Reading the interface of a minibinder for elongation factor 1-gamma

The surface this binder covers is a largely hydrophobic stretch of helices and loops, with a few charged and polar side chains among them. It belongs to the GST C-terminal domain of human elongation factor 1-gamma. The binder, an 80-residue miniprotein, lays its first helix along this surface, with support from its second.

Target sequence: TPEAAAQVVQWVSFADSDIVPPASTWVFPTLGIMHHNKQATENAKEEVRRILGLLDAYLKTRTFLVGERVTLADITVVCTLLWLYKQVLEPSFRQAFPNTNRWFLTCINQPQFRAVLGEVKLCEKMAQF

Starting binder sequence: KKLKKKQRLVMAKNKLMEFKVAFKFLSKQLEEDGSDETAAQLRLARRRARRFMRRALRETDDPDLRRYFERLIRFFRRPV

Predicted starting complex, target first:
């Protein structure tokens, strides 16, 4: 429907505009490809917390982001969150967002995700800076 | 701000995974349902992939990476 199509575009744009910057700021220093700035990392961490909380509230009553099946919205947002879940979202941090976690795991276990991503190991302990 | 070469490579690798998932998922859905909605999502995914690769080309001097991105751009131009 036109409404569903607009929602897909909105989520895709949200991932590019709102998730990528703080995710990069937090993750890249842990990969050794960006200088660690303590304040920038803390600001990014708080922004990620806000984003995951927004997703968690939205996903409380929904299986997928738009409609009743996987769309480009889910694919884009999951893949944008992927490095966060792999590198920095320790259990103690991500436990606050059970609906987001359920949704993420549901998506990455779909055959088409697994065919490209393989088995995704979630972060247990973030690398030190 | 301008990203370093290594940062751009990590972002490109992640985006390529995203685009591969999107094309694999949506192509299968389109084969199964033939819907205009799925076709529109696949077209959007193709446009995003081409835009990203063109931007990546403008920002890299490495000739091997440039050839790789150019091949990917041609691939993403093809009809489904």

All structures here, and all verdicts on whether binding rises, falls or holds, are computed rather than measured. Each trial is compared with the parent sequence, meaning the best design so far. Residues belong to the binder unless marked as the target's.

Does changing Val10 to Phe, Phe25 to Leu, Gln29 to Arg and Met53 to Phe hurt binding?

Result: No, it is predicted to help slightly, and this becomes the parent sequence. Phe10 keeps valine's contacts with target Phe28, Ile33 and Trp83 and also reaches target Leu31, plausibly filling this hydrophobic patch better. The smaller Leu25 gives up target Gln110 and Phe113. Arg29 retains the hydrogen bond to the backbone of target Val70, though it brings positive charge near target Arg69. Position 53 lies off the interface. No replacement can be credited alone.

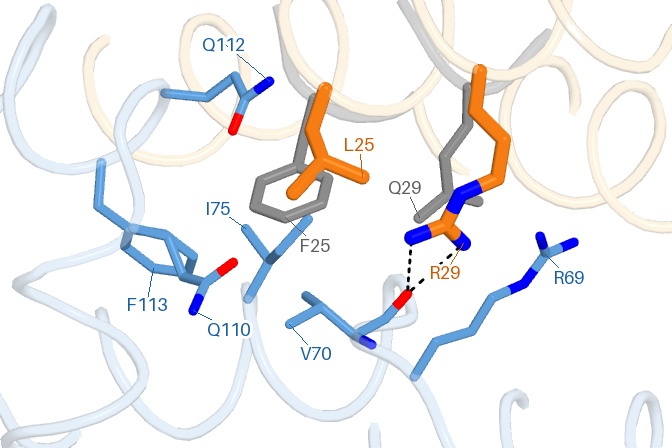
Phe25 to Leu and Gln29 to Arg beside target Arg69, Val70, Ile75 and Gln112, with old side chains gray, new ones orange and target residues blue. Here and below, any dashes link polar atoms that lie close in one sampled model; only those that persist from model to model count as bonds in the text.

Does the binder bind better with Gln7 to Ala, Arg8 to Asn, Met17 to Gln and Glu37 to Ser?

Result: No, predicted binding is worse, so the parent sequence stays. Gln7 rests against target Phe28 and Ile33 and hydrogen-bonds to the latter's backbone, whereas alanine reaches only the phenylalanine. Letting go of target Ile33 entirely may be the cost. Gln17 keeps methionine's partners, and positions 8 and 37 contribute little contact either way.

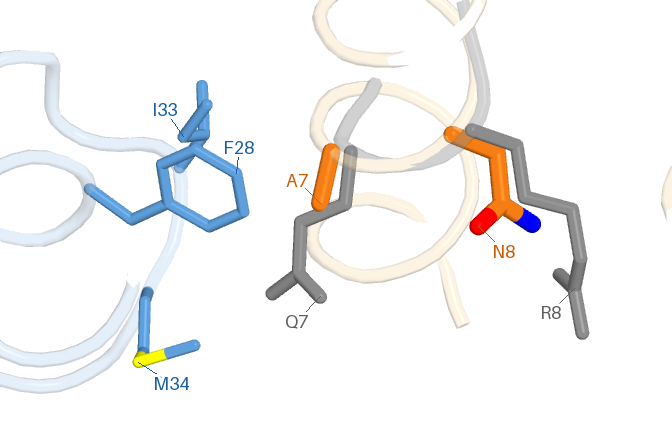
Gln7 to Ala and Arg8 to Asn, with target Phe28, Ile33 and Met34.

Do Lys15 to His and Lys28 to Gln reduce affinity for the target?

Result: No, computed affinity seems steady, and neither is kept. His15 loses lysine's salt bridge to target Asp16, while Gln28 gains a hydrogen bond to target Gln112. The effects may cancel, or both may be small.

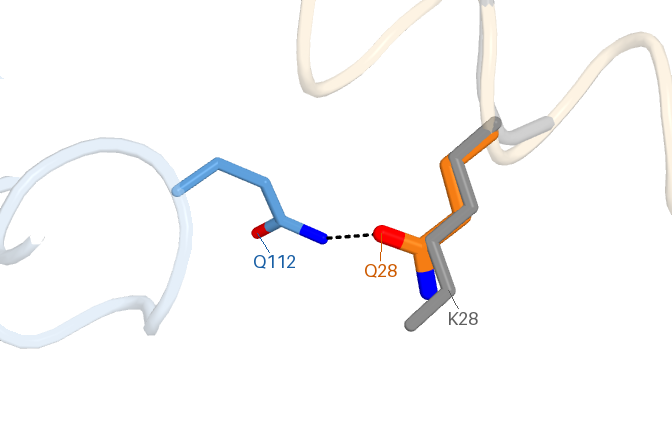
Lys28 to Gln beside target Gln112.

What is your verdict on Gln7 to Tyr, Met17 to Ile, Val21 to Leu and Ala45 to Trp: a help, a hindrance or neither?

Result: A large hindrance in the prediction, and the set is dropped. Tyr7 loses both the packing and the hydrogen bond with target Ile33. Ile17 only grazes target Val116 and Leu117, Leu21 loses target Leu117, and Trp45 scarcely meets target Leu72, against which alanine sat. Poor shape matching at several hydrophobic sites probably adds up.

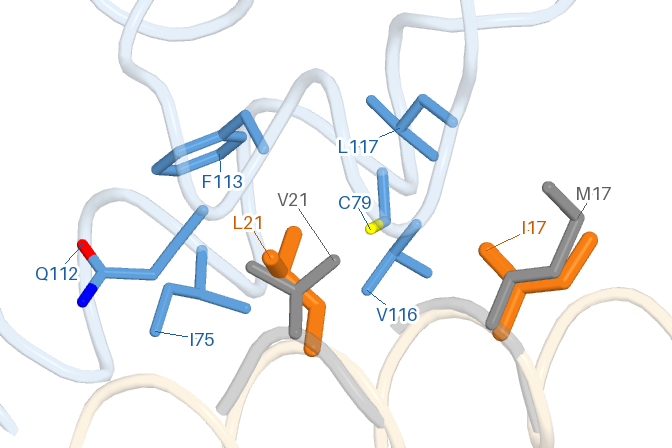
Val21 to Leu and Met17 to Ile, with target Ile75, Phe113, Val116 and Leu117.

Does changing Lys6 to Leu, Gln7 to Met, Lys24 to His and Ala45 to Leu hurt binding?

Result: No, modelled binding is essentially unchanged, and the parent sequence stands. Met7 lacks glutamine's hydrogen bond but still lies against target Phe28 and Ile33. Leu6 and Leu45 loosen their contacts with target Ile33 and Leu72 respectively, and His24 leaves the target altogether. New packing by Leu26 and Gln41 on target Leu72 may compensate.

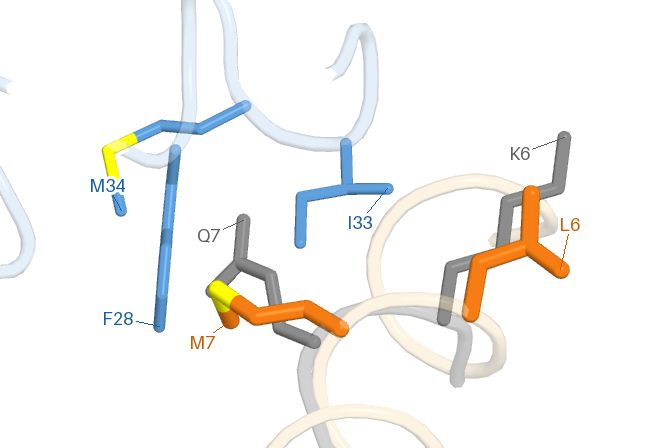
Gln7 to Met and Lys6 to Leu, with target Phe28, Ile33 and Met34.

Is binding better with Met17 to Gln, Lys24 to Leu, Glu70 to Arg and Phe76 to Tyr?

Result: Yes, it is predicted to be slightly better, and all four are carried forward. Gln17 still meets target Val116 and Leu117. Leu24 keeps target Gln112 but loses target Ala115 and Val116, while positions 70 and 76, in the third helix, make no lasting contact. These contacts do not explain the gain.

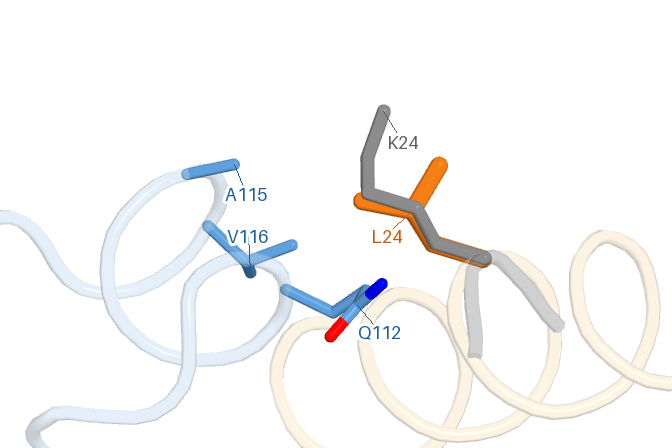
Lys24 to Leu, with target Gln112, Ala115 and Val116.

Do Asn14 to Ile and Leu25 to Phe reduce affinity?

Result: No, predicted affinity holds about level, and neither is adopted. Ile14 settles against target Trp83, which asparagine only brushed, and the Phe25 ring regains target Gln110 and Phe113. Meanwhile Gln17 loses target Val116 and Ala22 loses target Ile75, perhaps offsetting the added hydrophobic contact.

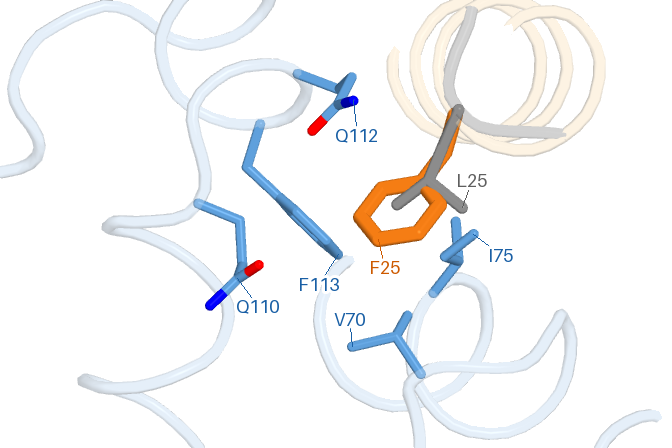
Leu25 to Phe among target Val70, Ile75, Gln110, Gln112 and Phe113.

Would you call Gln7 to Thr, Asn14 to Trp, Glu18 to Asp and Gln41 to Ser a help, a hindrance or neither?

Result: Neither, really, as computed, so the parent sequence remains. The broad Trp14 spreads over target Val20, Ala23, Phe28, Thr80 and Trp83 and hydrogen-bonds to the backbone of target Cys79. Possibly balancing this, the shorter Asp18 loses target Thr76, and Ser41 loses target Thr71 and the backbone hydrogen bond to target Leu72. Thr7 preserves the hydrogen bond to target Ile33.

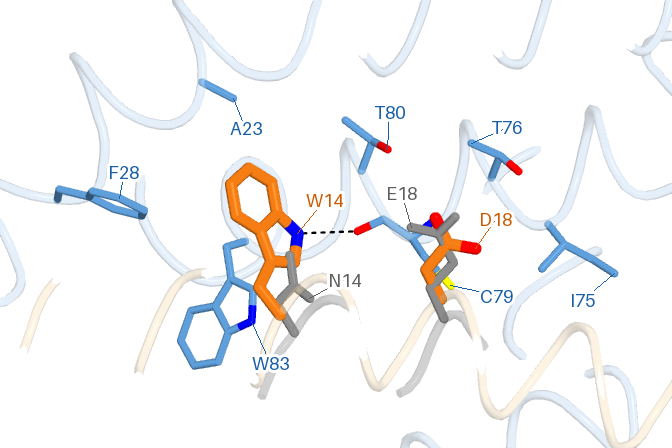
Asn14 to Trp and Glu18 to Asp, with target Phe28, Thr76, Cys79 and Trp83.

Do Leu25 to Phe and Asp33 to Glu hurt binding?

Result: No, binding is expected to be essentially unchanged, and the pair is set aside. Phe25 again reaches target Gln110 and Phe113 without evident benefit, suggesting that leucine is large enough. Glu33 keeps the negative charge and the salt bridge to target Arg69.

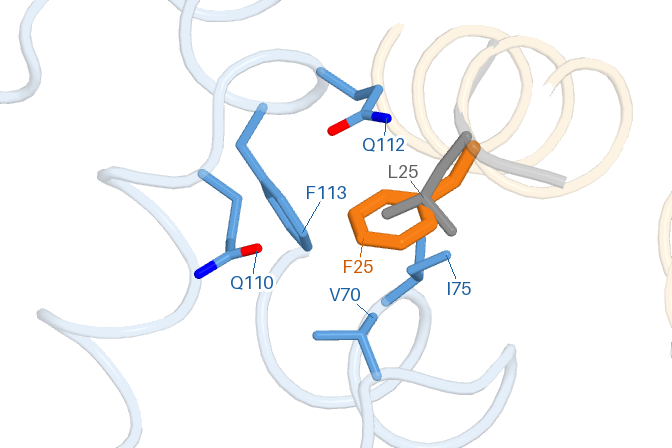
Leu25 to Phe, with target Val70, Ile75, Gln110, Gln112 and Phe113.

Does the binder bind better with Gln7 to Ile and Gln17 to Lys?

Result: No, the prediction is about the same, and neither is retained. Ile7 exchanges the backbone hydrogen bond for contact with target Met34 while still touching target Phe28 and Ile33. Lys17 lies on target Val116 and Leu117 as glutamine did, presumably through its hydrocarbon stem.

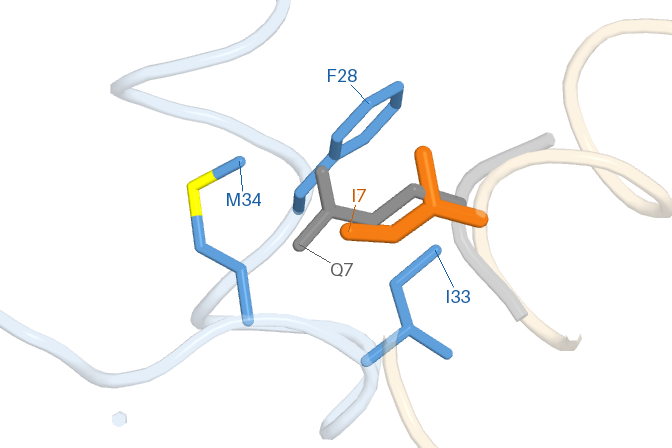
Gln7 to Ile beside target Phe28, Ile33 and Met34.

Do Phe10 to Val, Met11 to Leu, Asn14 to Gln and Gln17 to Lys reduce affinity?

Result: No, modelled affinity seems steady, leaving the parent sequence in place. Val10 retains only target Ile33, Leu11 loses target Phe28, and Lys17 comes near the like charge of target Lys86. Gln14 may make up for this by packing against target Trp83 and hydrogen-bonding to it and to the backbone of target Cys79.

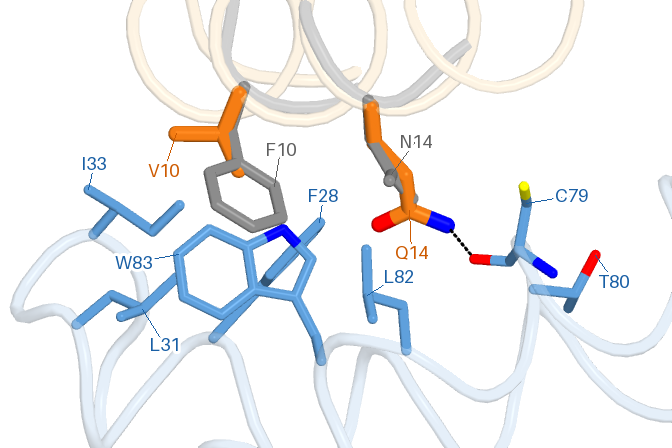
Phe10 to Val and Asn14 to Gln, with target Phe28, Leu31, Ile33, Cys79 and Trp83.

Are Asn14 to Gln, Lys28 to Glu and Phe69 to Tyr a help, a hindrance or neither?

Result: A slight help to predicted binding, and all three enter the parent sequence. Gln14, one carbon longer than asparagine, rests on target Trp83 and hydrogen-bonds to it. Glu28 forms a hydrogen bond with target Gln112, which lysine hardly reached, and Tyr69 is off the interface. The new bonds may contribute, although Glu18 loses its own to target Thr76.

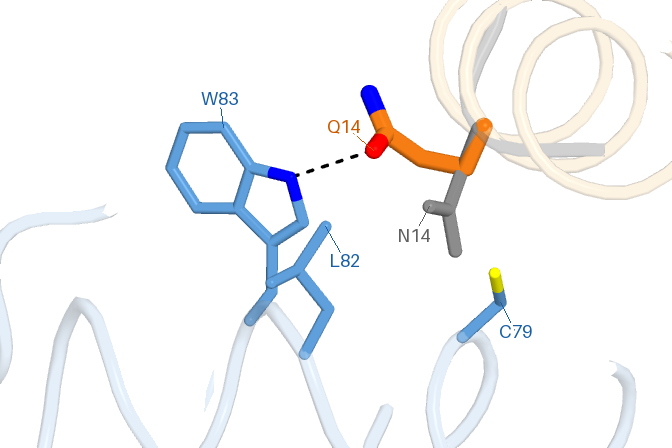
Asn14 to Gln, with target Cys79, Leu82 and Trp83.

Does changing Phe10 to Val, Gln14 to Ile, Lys20 to Thr and Leu25 to His hurt binding?

Result: No, computed binding hardly moves, and none is kept. Val10 loses target Leu31 and Trp83, and Ile14 touches that tryptophan without a hydrogen bond. Thr20 still meets target Val116. His25 preserves leucine's packing and adds a hydrogen bond to target Gln112, possibly offsetting the losses.

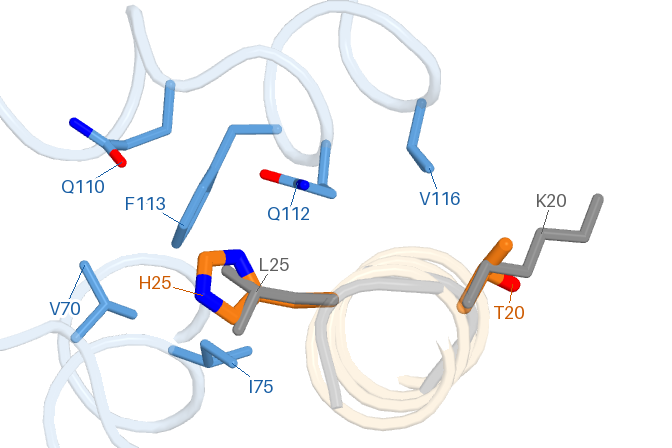
Leu25 to His and Lys20 to Thr, with target Val70, Ile75, Gln112 and Val116.

Is binding better with Lys6 to Tyr, Val21 to Met, Glu37 to Leu and Ala45 to Ile?

Result: No, it is predicted to be worse, and the parent sequence stays. Tyr6 and Ile45 keep the existing partners, Leu37 gains target Ala4 and Ala5, and Met21 adds target Gln112. However, Gln14 loses its hydrogen bond to target Trp83, Gln17 loses target Leu117, and Lys20 loses target Val116. The longer methionine may nudge its helix out of position, though its effect is not isolated.

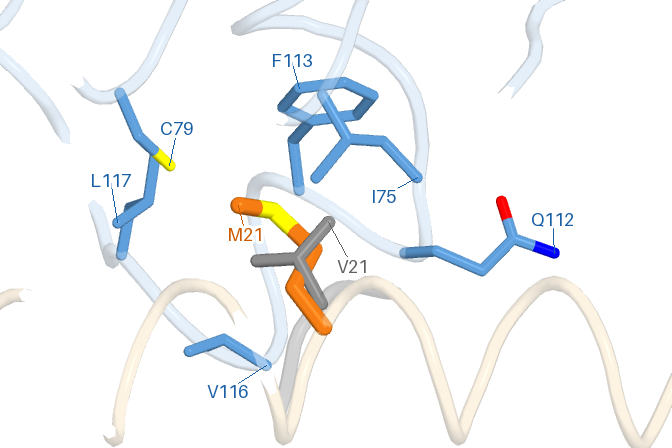
Val21 to Met among target Ile75, Gln112, Phe113, Val116 and Leu117.

Do Gln7 to Ile, Val21 to Ile, Glu28 to Lys and Ala45 to Val reduce affinity?

Result: No, predicted affinity seems steady, and the set is not carried forward. Ile21, branched near the backbone like valine, keeps target Ile75, Phe113, Val116 and Leu117, suggesting that this shape suits the site. Ile7 and Val45 maintain packing on target Ile33 and Leu72 respectively, while the hydrogen bonds from positions 7 and 28 disappear.

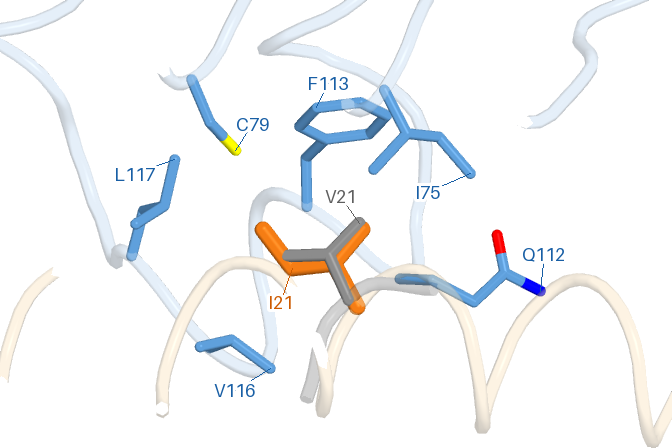
Val21 to Ile among target Ile75, Phe113, Val116 and Leu117.

What is your verdict on Lys1 to Ser and Phe23 to Asp: a help, a hindrance or neither?

Result: A slight help, as modelled, and both are kept. Neither the chain's first residue nor position 23 in the first helix holds a lasting contact with the target, before or after, so the contacts offer no explanation.

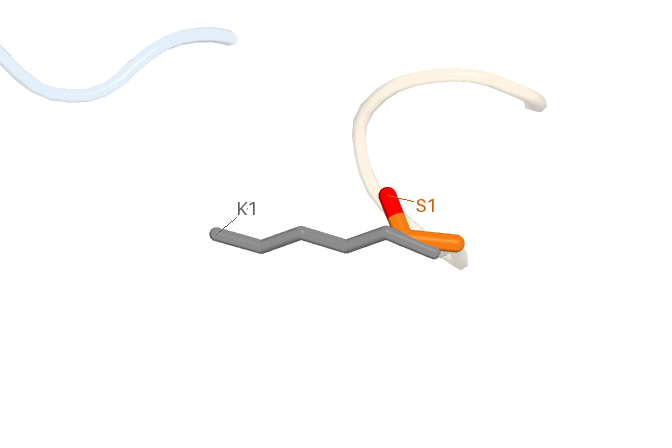
Lys1 to Ser, with no target residue close enough to be drawn.

That variant is the best overall, and its slight gains add up to predicted binding far better than that of the start, with a confidently modelled interface.

Final binder sequence: SKLKKKQRLFMAKQKLQEFKVADLLLSERLEEDGSDETAAQLRLARRRARRFFRRALRETDDPDLRRYYRRLIRFYRRPV

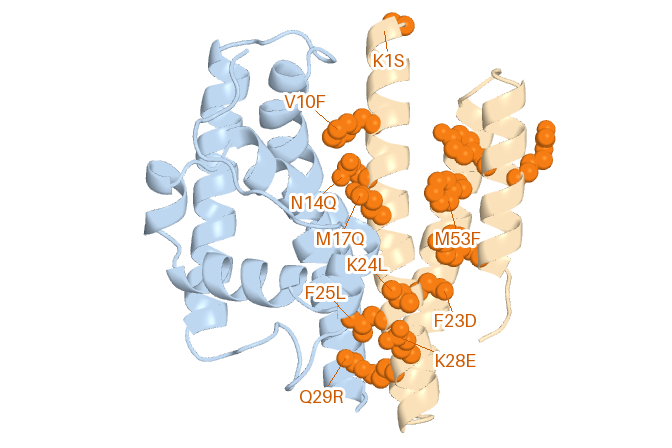
The whole final complex, with the target pale blue, the binder pale orange and side chains that differ from the start as orange spheres.

The predictions favor a first helix that matches the target's hydrophobic patches in shape. They favor valine or isoleucine at 21, against target Ile75, Phe113, Val116 and Leu117, and a residue at 7 that holds target Ile33 by packing, a hydrogen bond or both. Phe10 and Gln14 suit the area around target Trp83, although alternatives are tolerated, and leucine suffices at 25. On the second helix, Gln41, Leu44 and a small Ala45 cover target Leu72. Polar pairs complete the best model: Lys15 and Arg48 with target Asp16, Asp33 with target Arg69, and Glu28 with target Gln112.

The predictions argue against alanine or tyrosine at 7, leucine or methionine at 21 and tryptophan at 45, with the caution that each was tried only alongside other replacements. They give no consistent reward for extra bulk, and favor side chains that fit while leaving their neighbors' contacts intact.